An arginine in an exposed loop, flanked by a glycine and a lysine, marked the centre of the site on Dtur_1444, a putative regulatory protein from Dictyoglomus turgidum. The binder was an antibody Fv. All structures and outcomes here came from computation, and no affinity was measured.

Target sequence: MKLINIGFGNMVVSSRIVAIISPDSAPIKRFLSDAKTRNELIDATYGRKTRAVLVLDSGHIVLSALHPETIAARIEGGDKEEESS

Starting Fv: VH: EVQLVESGGGLVQPGGSLRLSCAASGFTSSNYRIHWVRQAPGKGLEWVASIYLASGFTSYADSVKGRFTISADTSKNTAYLQMNSLRAEDTAVYYCARGSEETGDYDVFDYWGQGTLVTVSS VL: DIQMTQSPSSLSASVGDRVTITCRASQSIYSDLAWYQQKPGKAPKLLIYSASSLQSGVPSRFSGSRSGTDFTLTISSLQPEDFATYYCQQTPSGLLTFGQGTKVEIK

The predicted pose of the binder on its target:
């Protein structure tokens, strides 16, 4: 299990993320509005520009001010496999 | 109509303290950020601090961290900058600023106050 | 910390000239850059956000562009009211940085 920081010290379990979506389209905006009315929208942007929409396998949506590429890099770990001896 | 009005500037000795106020009007949502940006005489702009009103989350520039405290009273729609241990290099016009819903980014400032002058001098 | 290096520090131009001002970020900031105009004794005014989006009410002679970490503000035909100092600002994360400013003087 790996936790990743999605801004302001908020963490998400990386294996529970189904999709990382850009918020730039009208269908996404409607999708977010609907999720908010169902209390399934978590705004972790702290008033900054939403840059990434995280879809969780629970059906919850998490908004982050981090770029999708940054979140994707954190999911991948970024570190090389250590091993040797 | 969104308006921002700063107050509380003045002359203070090194090591002294001042409290600046930023009264915001014409905005009905707490889902925004208020920032302080300063400008020393004849110099450029320097971001100082910000607060996200909905949570109270704060950020500071390294140059003021530990000496300045930003806070807000959401019932009065007012942000404050408590400035302690003031130094000569803190002499500047202090602006409060915020973004708008038009840009979608409250760290981009299309609303600014008129500024209040703080002078730190012996 | 991300540093914004703005150039030139000042320039002189005639009415009608094309003016170009640049900012370079010390690392990638994507398109998270804004441009401001400040006239003497006034608060800054937002011109461009997200590198190239024109703020409402700003004349179309102003435009912004990005090439990697290099950002450009262009005034296509300088007008007398464009005498001002121009600043870029990076907007990613919680630490905001302004460029040093470019003073534009009309001949």
């Amino acid at each position: 299990m790996k936790l990743i920081n999605i801004g302001f010290g908020n963490m998400v379990v990386s294996s529970r993320i189904v999709a990382i979506i850009s918020p730039d389209s009208a269908p996404i905006k409607r999708f977010l509005s609907d999720a908010k009315t169902r209390n399934e929208l978590i705004d972790a942007t702290y008033g900054r520009k939403t840059r990434a929409v995280l879809v969780l396998d629970s059906g919850h949506i998490v908004l982050s001010a981090l770029h999708p590429e940054t979140i994707a890099a954190r999911i991948e770990g970024g570190d090389k496999e250590e091993e040797s001896s | 109509e969104v308006q921002l009005v700063e107050s509380g500037g003045g002359l203070v000795q090194p090591g002294g303290s001042l409290r600046l106020s930023c009264a915001a009007s014409g905005f009905t949502s707490s889902n925004y950020r208020i920032h302080w940006v300063r400008q020393a005489p004849g110099k450029g702009l320097e971001w100082v601090a910000s607060i996200y009103l909905a949570s109270g989350f704060t950020s500071y520039a390294d140059s003021v961290k530990g000496r300045f405290t930003i806070s807000a009273d959401t019932s009065k729609n007012t942000a404050y900058l408590q400035m302690n241990s003031l130094r000569a290099e803190d002499t500047a016009v202090y602006y409060c600023a915020r973004g708008s819903e038009e840009t979608g980014d409250y760290d981009v400032f299309d609303y600014w106050g008129q500024g209040t002058l703080v002078t730190v001098s012996s | 910390d991300i540093q914004m290096t703005q150039s030139p520090s000042s320039l002189s131009a005639s009415v009608g000239d094309r003016v170009t001002i640049t900012c370079r970020a010390s690392q990638s900031i994507y398109s998270d850059l804004a441009w401001y105009q400040q006239k003497p004794g006034k608060a800054p005014k937002l011109l461009i956000y997200s590198a190239s989006s024109l703020q409402s009410g700003v004349p179309s002679r102003f435009s912004g562009s990005r090439s990697g970490t290099d950002f450009t503000l262009t005034i296509s035909s300088l007008q007398p009211e464009d005498f001002a100092t121009y600043y870029c600002q990076q907007t990613p994360s919680g630490l905001l940085t302004f460029g040093q400013g470019t003073k534009v003087e009309i001949k």

Heavy- and light-chain residues carry the prefixes H: and L:, target residues have none, and numbering is sequential along each chain. In the starting model, that arginine, R48, lay between CDR-H3 and CDR-L3, while CDR-H2 covered F8 and Y46. Each variant was compared with the parent, the best design up to that point.

## H:R33, H:S55 and H:D107

The first variant combined H:R33→L, H:S55→G and H:D107→H. H:R33 had hydrogen-bonded to the Y46 backbone and rested against G47 and R48, H:S55 had grazed Y46, and H:D107 had formed a salt bridge with R48.

Predicted binding was much weaker, and no reliable pose emerged. Losing the polar contacts to the loop was a plausible cause, although the substitutions could not be separated.

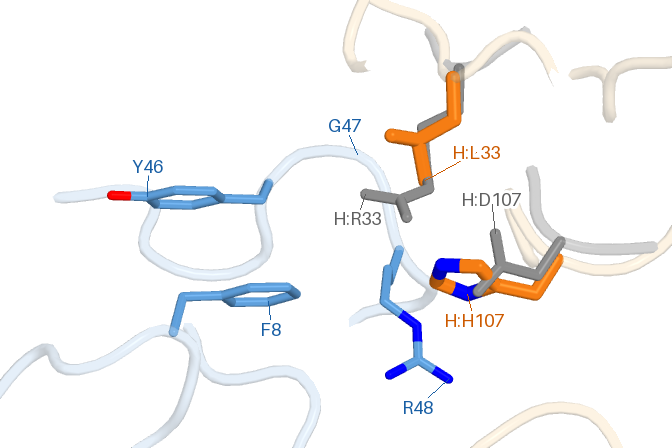
H:R33→L and H:D107→H are overlaid on the parent's pose near Y46, G47 and R48, with old side chains gray, new ones orange and target residues blue. Each close-up shows one of several predicted models, with close polar atoms joined by dashes; only those that persist from model to model count as bonds in the text.

## H:F57, H:G104 and L:P92

Next came H:F57→P, H:G104→N and L:P92→R. H:F57 had packed against F8 and Y46, H:G104 had skimmed K49, and the L:P92 backbone had hydrogen-bonded to R48.

The predicted effect was negative, and the pose was uncertain. Proline may have cost aromatic packing, or the added arginine may have been repelled by this basic site.

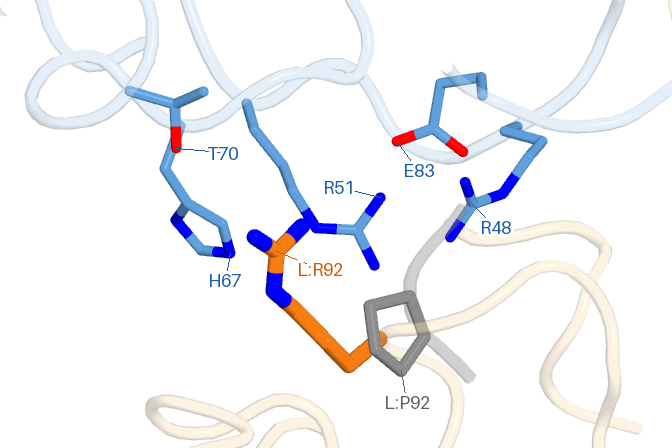
L:P92→R is shown with R48, R51, H67 and T70.

## L:D32

L:D32→N altered a CDR-L1 residue that formed a salt bridge with R51 and a hydrogen bond with H67.

This was expected to reduce affinity, and the model gave no dependable pose. Asparagine keeps the size of aspartate and can still hydrogen-bond, so the missing negative charge was the likely cause.

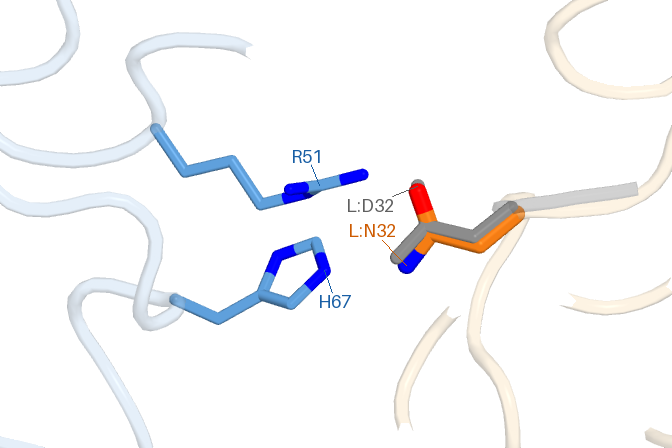
L:D32→N is overlaid on the parent's pose beside R51 and H67.

## H:Y52, H:F57 and H:D107

H:Y52→F, H:F57→G and H:D107→G were made together. The two CDR-H2 rings had covered F8, Y46 and G47, and H:D107 had paired with R48.

Predicted affinity was far lower, with no confident placement of the Fv. The glycines removed a ring and a charge, probably mattering more than the lost hydroxyl. Both large drops so far had involved H:D107, but never alone.

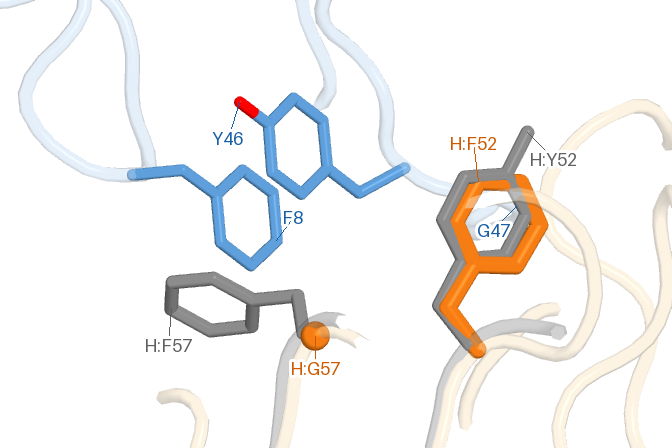
H:Y52→F and H:F57→G are overlaid on the parent's pose near F8, Y46 and G47.

## H:Y52

H:Y52→S replaced the ring lying against Y46 and G47.

The substitution was predicted to be deleterious, and the pose was unresolved. Glycine leaves its backbone open to a flat ring, and serine was probably too short to cover that surface.

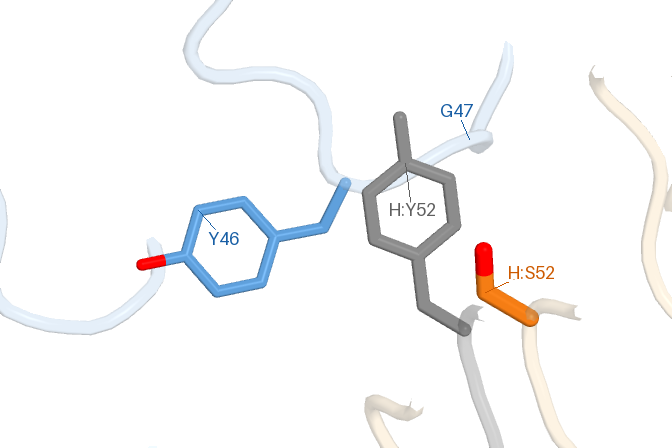
H:Y52→S is shown beside Y46 and G47.

## H:G104 to glutamate

H:G104→E added an acid at a CDR-H3 position that had only brushed K49.

It was predicted to be neutral and was not kept. The glutamate formed a salt bridge with K29, but the cost of desolvating and ordering such a peripheral pair may have cancelled its benefit.

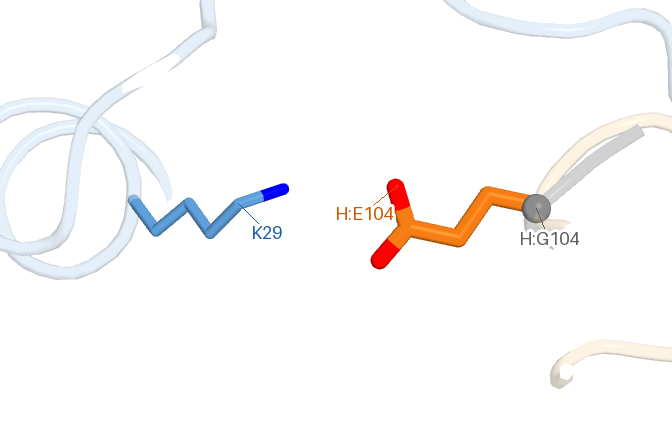
H:G104→E is shown with K29.

## H:G104 to serine

H:G104→S put a small polar side chain at the same position near K49.

Predicted affinity was essentially unchanged. Serine made only the same glancing contact, suggesting a tolerant position at the rim.

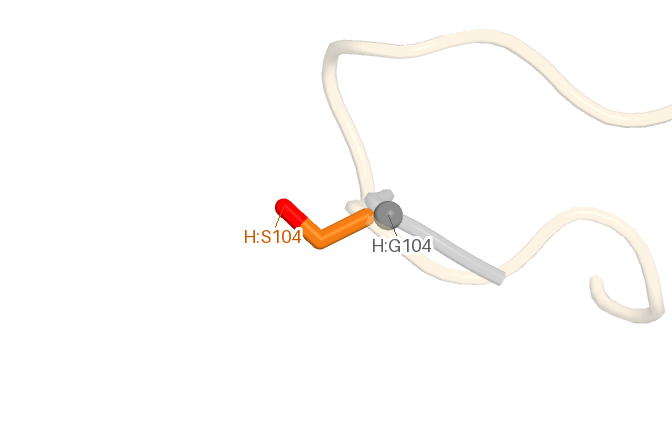
H:G104→S is shown with no target residue close enough to draw.

## L:Y30

L:Y30→N exchanged the CDR-L1 ring that packed against H67.

Predicted binding was weaker, and no trustworthy pose was found. A small amide presumably could not replace the broad contact between an aromatic ring and histidine.

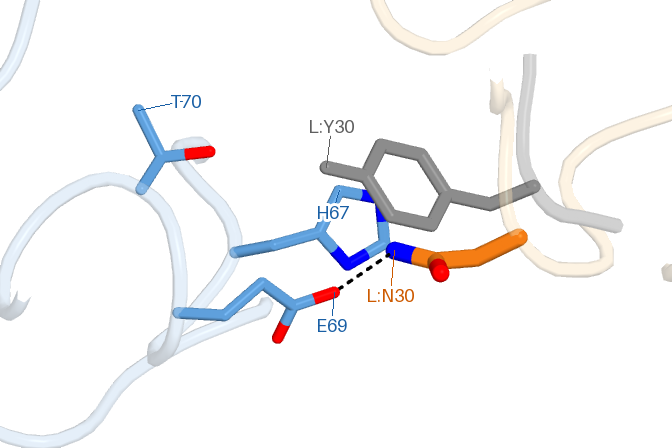
L:Y30→N is shown near H67, E69 and T70.

## H:Y106

H:Y106→F removed the hydroxyl from a CDR-H3 ring resting on G47.

The predicted effect was negligible, and the starting design remained the parent. Phenylalanine kept the G47 contact, so the hydroxyl appeared to contribute little.

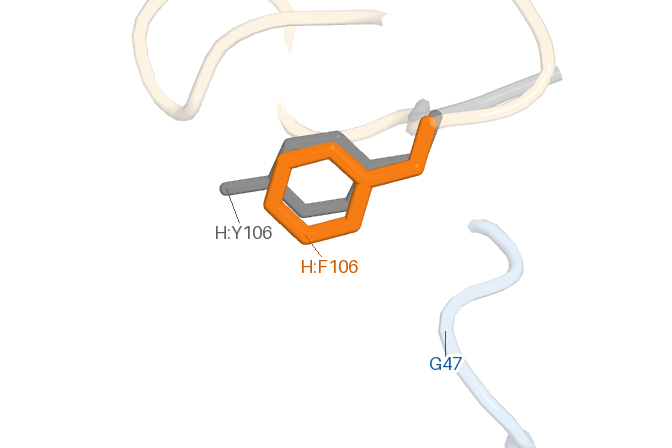
H:Y106→F is shown against G47.

## H:R33

H:R33→H changed only the CDR-H1 arginine, which hydrogen-bonded to the Y46 backbone and lay along G47 and R48.

Predicted affinity was lower, and the pose could not be assigned with confidence. Histidine, like leucine earlier, probably lacked the reach to both pack along the loop and donate a hydrogen bond to it.

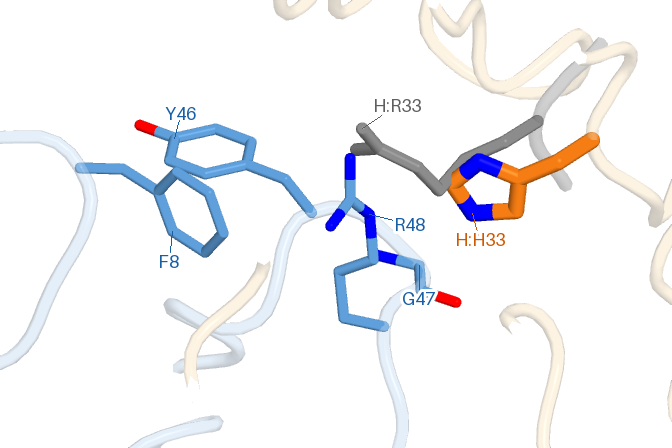
H:R33→H is shown with F8, Y46, G47 and R48.

## L:G94

L:G94→S added a side chain in CDR-L3, where glycine had scarcely reached R48.

The substitution was expected to enhance affinity, and this variant became the parent. Serine packed against F8 and R48 and hydrogen-bonded to the E83 backbone, apparently filling unused space. Elsewhere, L:D32 gained a salt bridge with K49, while L:S50 lost its hydrogen bond to that lysine. H:Y106 and H:D107 lost their packing on G47 and R48, respectively.

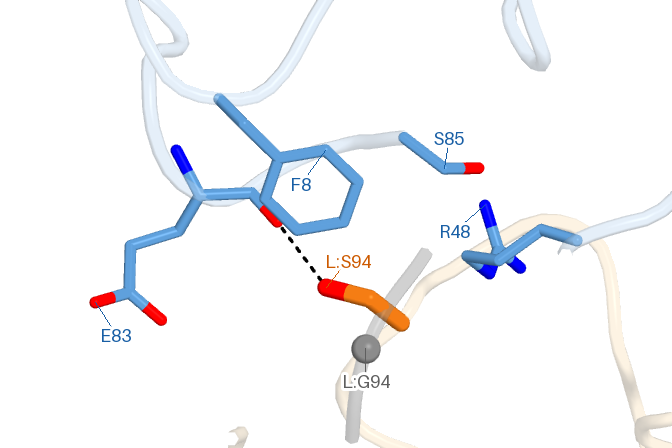
L:G94→S is shown among F8, R48, E83 and S85.

## L:P92

L:P92→V replaced the proline whose backbone hydrogen-bonded to R48.

The predicted effect was positive, and valine was carried forward. The backbone bond persisted and L:Y30 gained a hydrogen bond to T70, but the L:D32–K49 bridge and a hydrogen bond from L:T91 to R51 disappeared. These exchanges did not clearly explain the gain. Valine may have let the loop settle without adding positive charge, as arginine had.

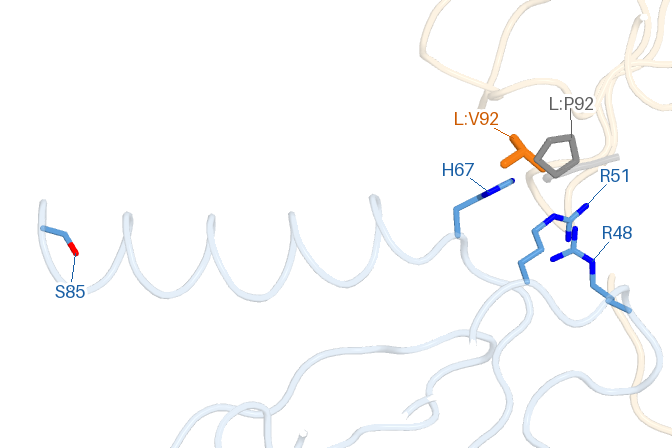
L:P92→V is shown with R48, R51, H67 and S85.

## H:S59, H:Y106 and L:Y30

This variant combined H:S59→Q, H:Y106→T and L:Y30→F. In the parent, H:S59 and H:Y106 made only marginal contact with F8 and G47, respectively. L:Y30 packed against H67 and E69 and hydrogen-bonded to T70.

Predicted binding was stronger, and all three substitutions were retained. H:Q59 reached F8, H:T106 hydrogen-bonded to the G47 backbone, and L:F30 kept the ring packing without the T70 bond. The new heavy-chain contacts may have outweighed that loss, but no substitution could be credited individually.

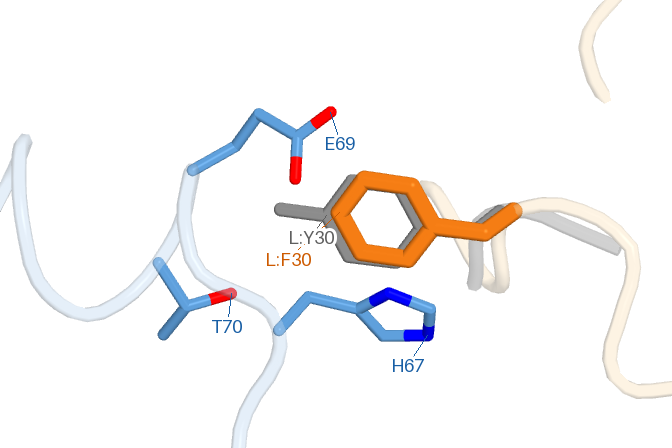
L:Y30→F is shown beside H67, E69 and T70.

## H:Q59

H:Q59→L made the CDR-H2 side chain against F8 nonpolar.

The change was predicted to be neutral, so glutamine stayed. Leucine also packed against F8, suggesting that reach mattered more here than polarity.

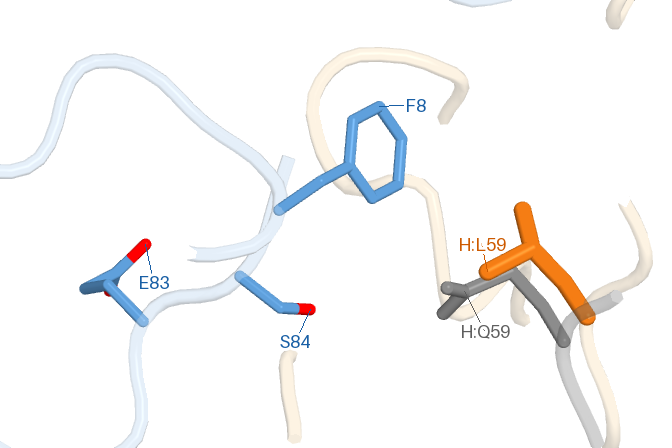
H:Q59→L is shown near F8, E83 and S84.

## L:S93

L:S93→Q lengthened a CDR-L3 residue that by now only lightly touched R48, S84 and S85.

Predicted affinity was lower, and serine was kept. Glutamine made the same faint contacts, which left the drop unexplained.

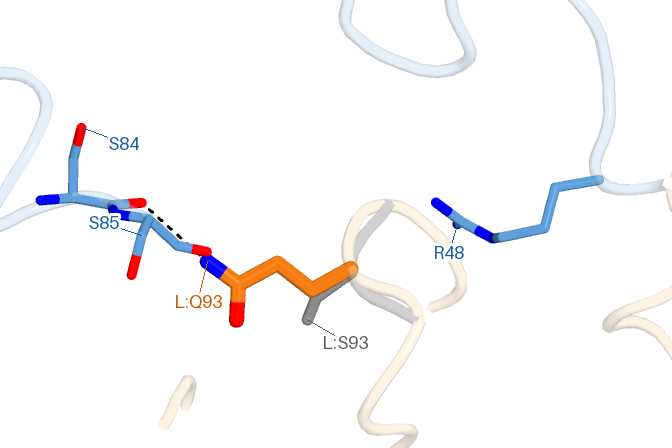
L:S93→Q is shown with R48, S84 and S85.

## The resulting design

The best design carried H:S59→Q, H:Y106→T, L:Y30→F, L:P92→V and L:G94→S. Its predicted binding was much stronger than that of the starting Fv, and its interface was modelled with confidence.

Final Fv: VH: EVQLVESGGGLVQPGGSLRLSCAASGFTSSNYRIHWVRQAPGKGLEWVASIYLASGFTQYADSVKGRFTISADTSKNTAYLQMNSLRAEDTAVYYCARGSEETGDTDVFDYWGQGTLVTVSS VL: DIQMTQSPSSLSASVGDRVTITCRASQSIFSDLAWYQQKPGKAPKLLIYSASSLQSGVPSRFSGSRSGTDFTLTISSLQPEDFATYYCQQTVSSLLTFGQGTKVEIK

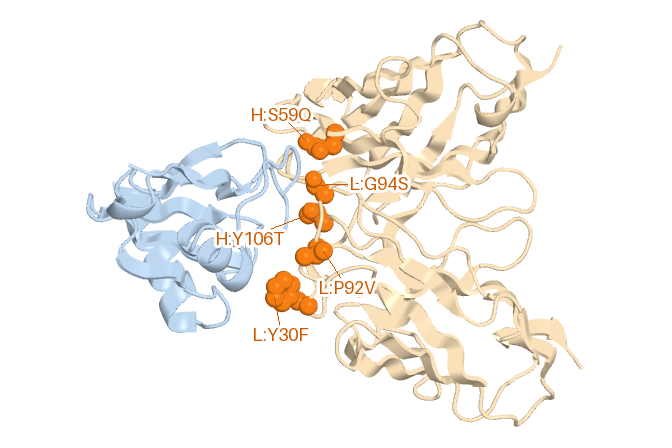
The final complex is shown with the target pale blue, the binder pale orange and the substituted side chains as orange spheres.

## What the site favors

The predictions favored acids facing the basic centre: H:D107 at R48, and H:D105 and L:D32 at R51. Only L:D32 was tested alone, and even its amide was disfavored. They also favored the long H:R33 side chain along G47 and R48, despite the nearby like charge.

Aromatic rings were preferred on the flanks, with H:Y52 over Y46 and G47, L:F30 against H67 and E69, and, on less direct evidence, H:F57 over F8 and Y46. Glutamine or leucine served equally at H:59, and threonine at H:106 offered a hydrogen bond to the G47 backbone.

In CDR-L3, the models favored backbone hydrogen bonds from L:T91 and L:V92 to R48, valine over proline at L:92, and serines at L:93 and L:94. L:S94 packed against F8 and R48 and reached the backbone of the target's tail, at S85 in the final model.

The predictions argued against neutralizing the central acids, shortening H:R33, replacing the flanking rings with small residues or lengthening L:S93. An extra salt bridge at the rim brought no predicted gain.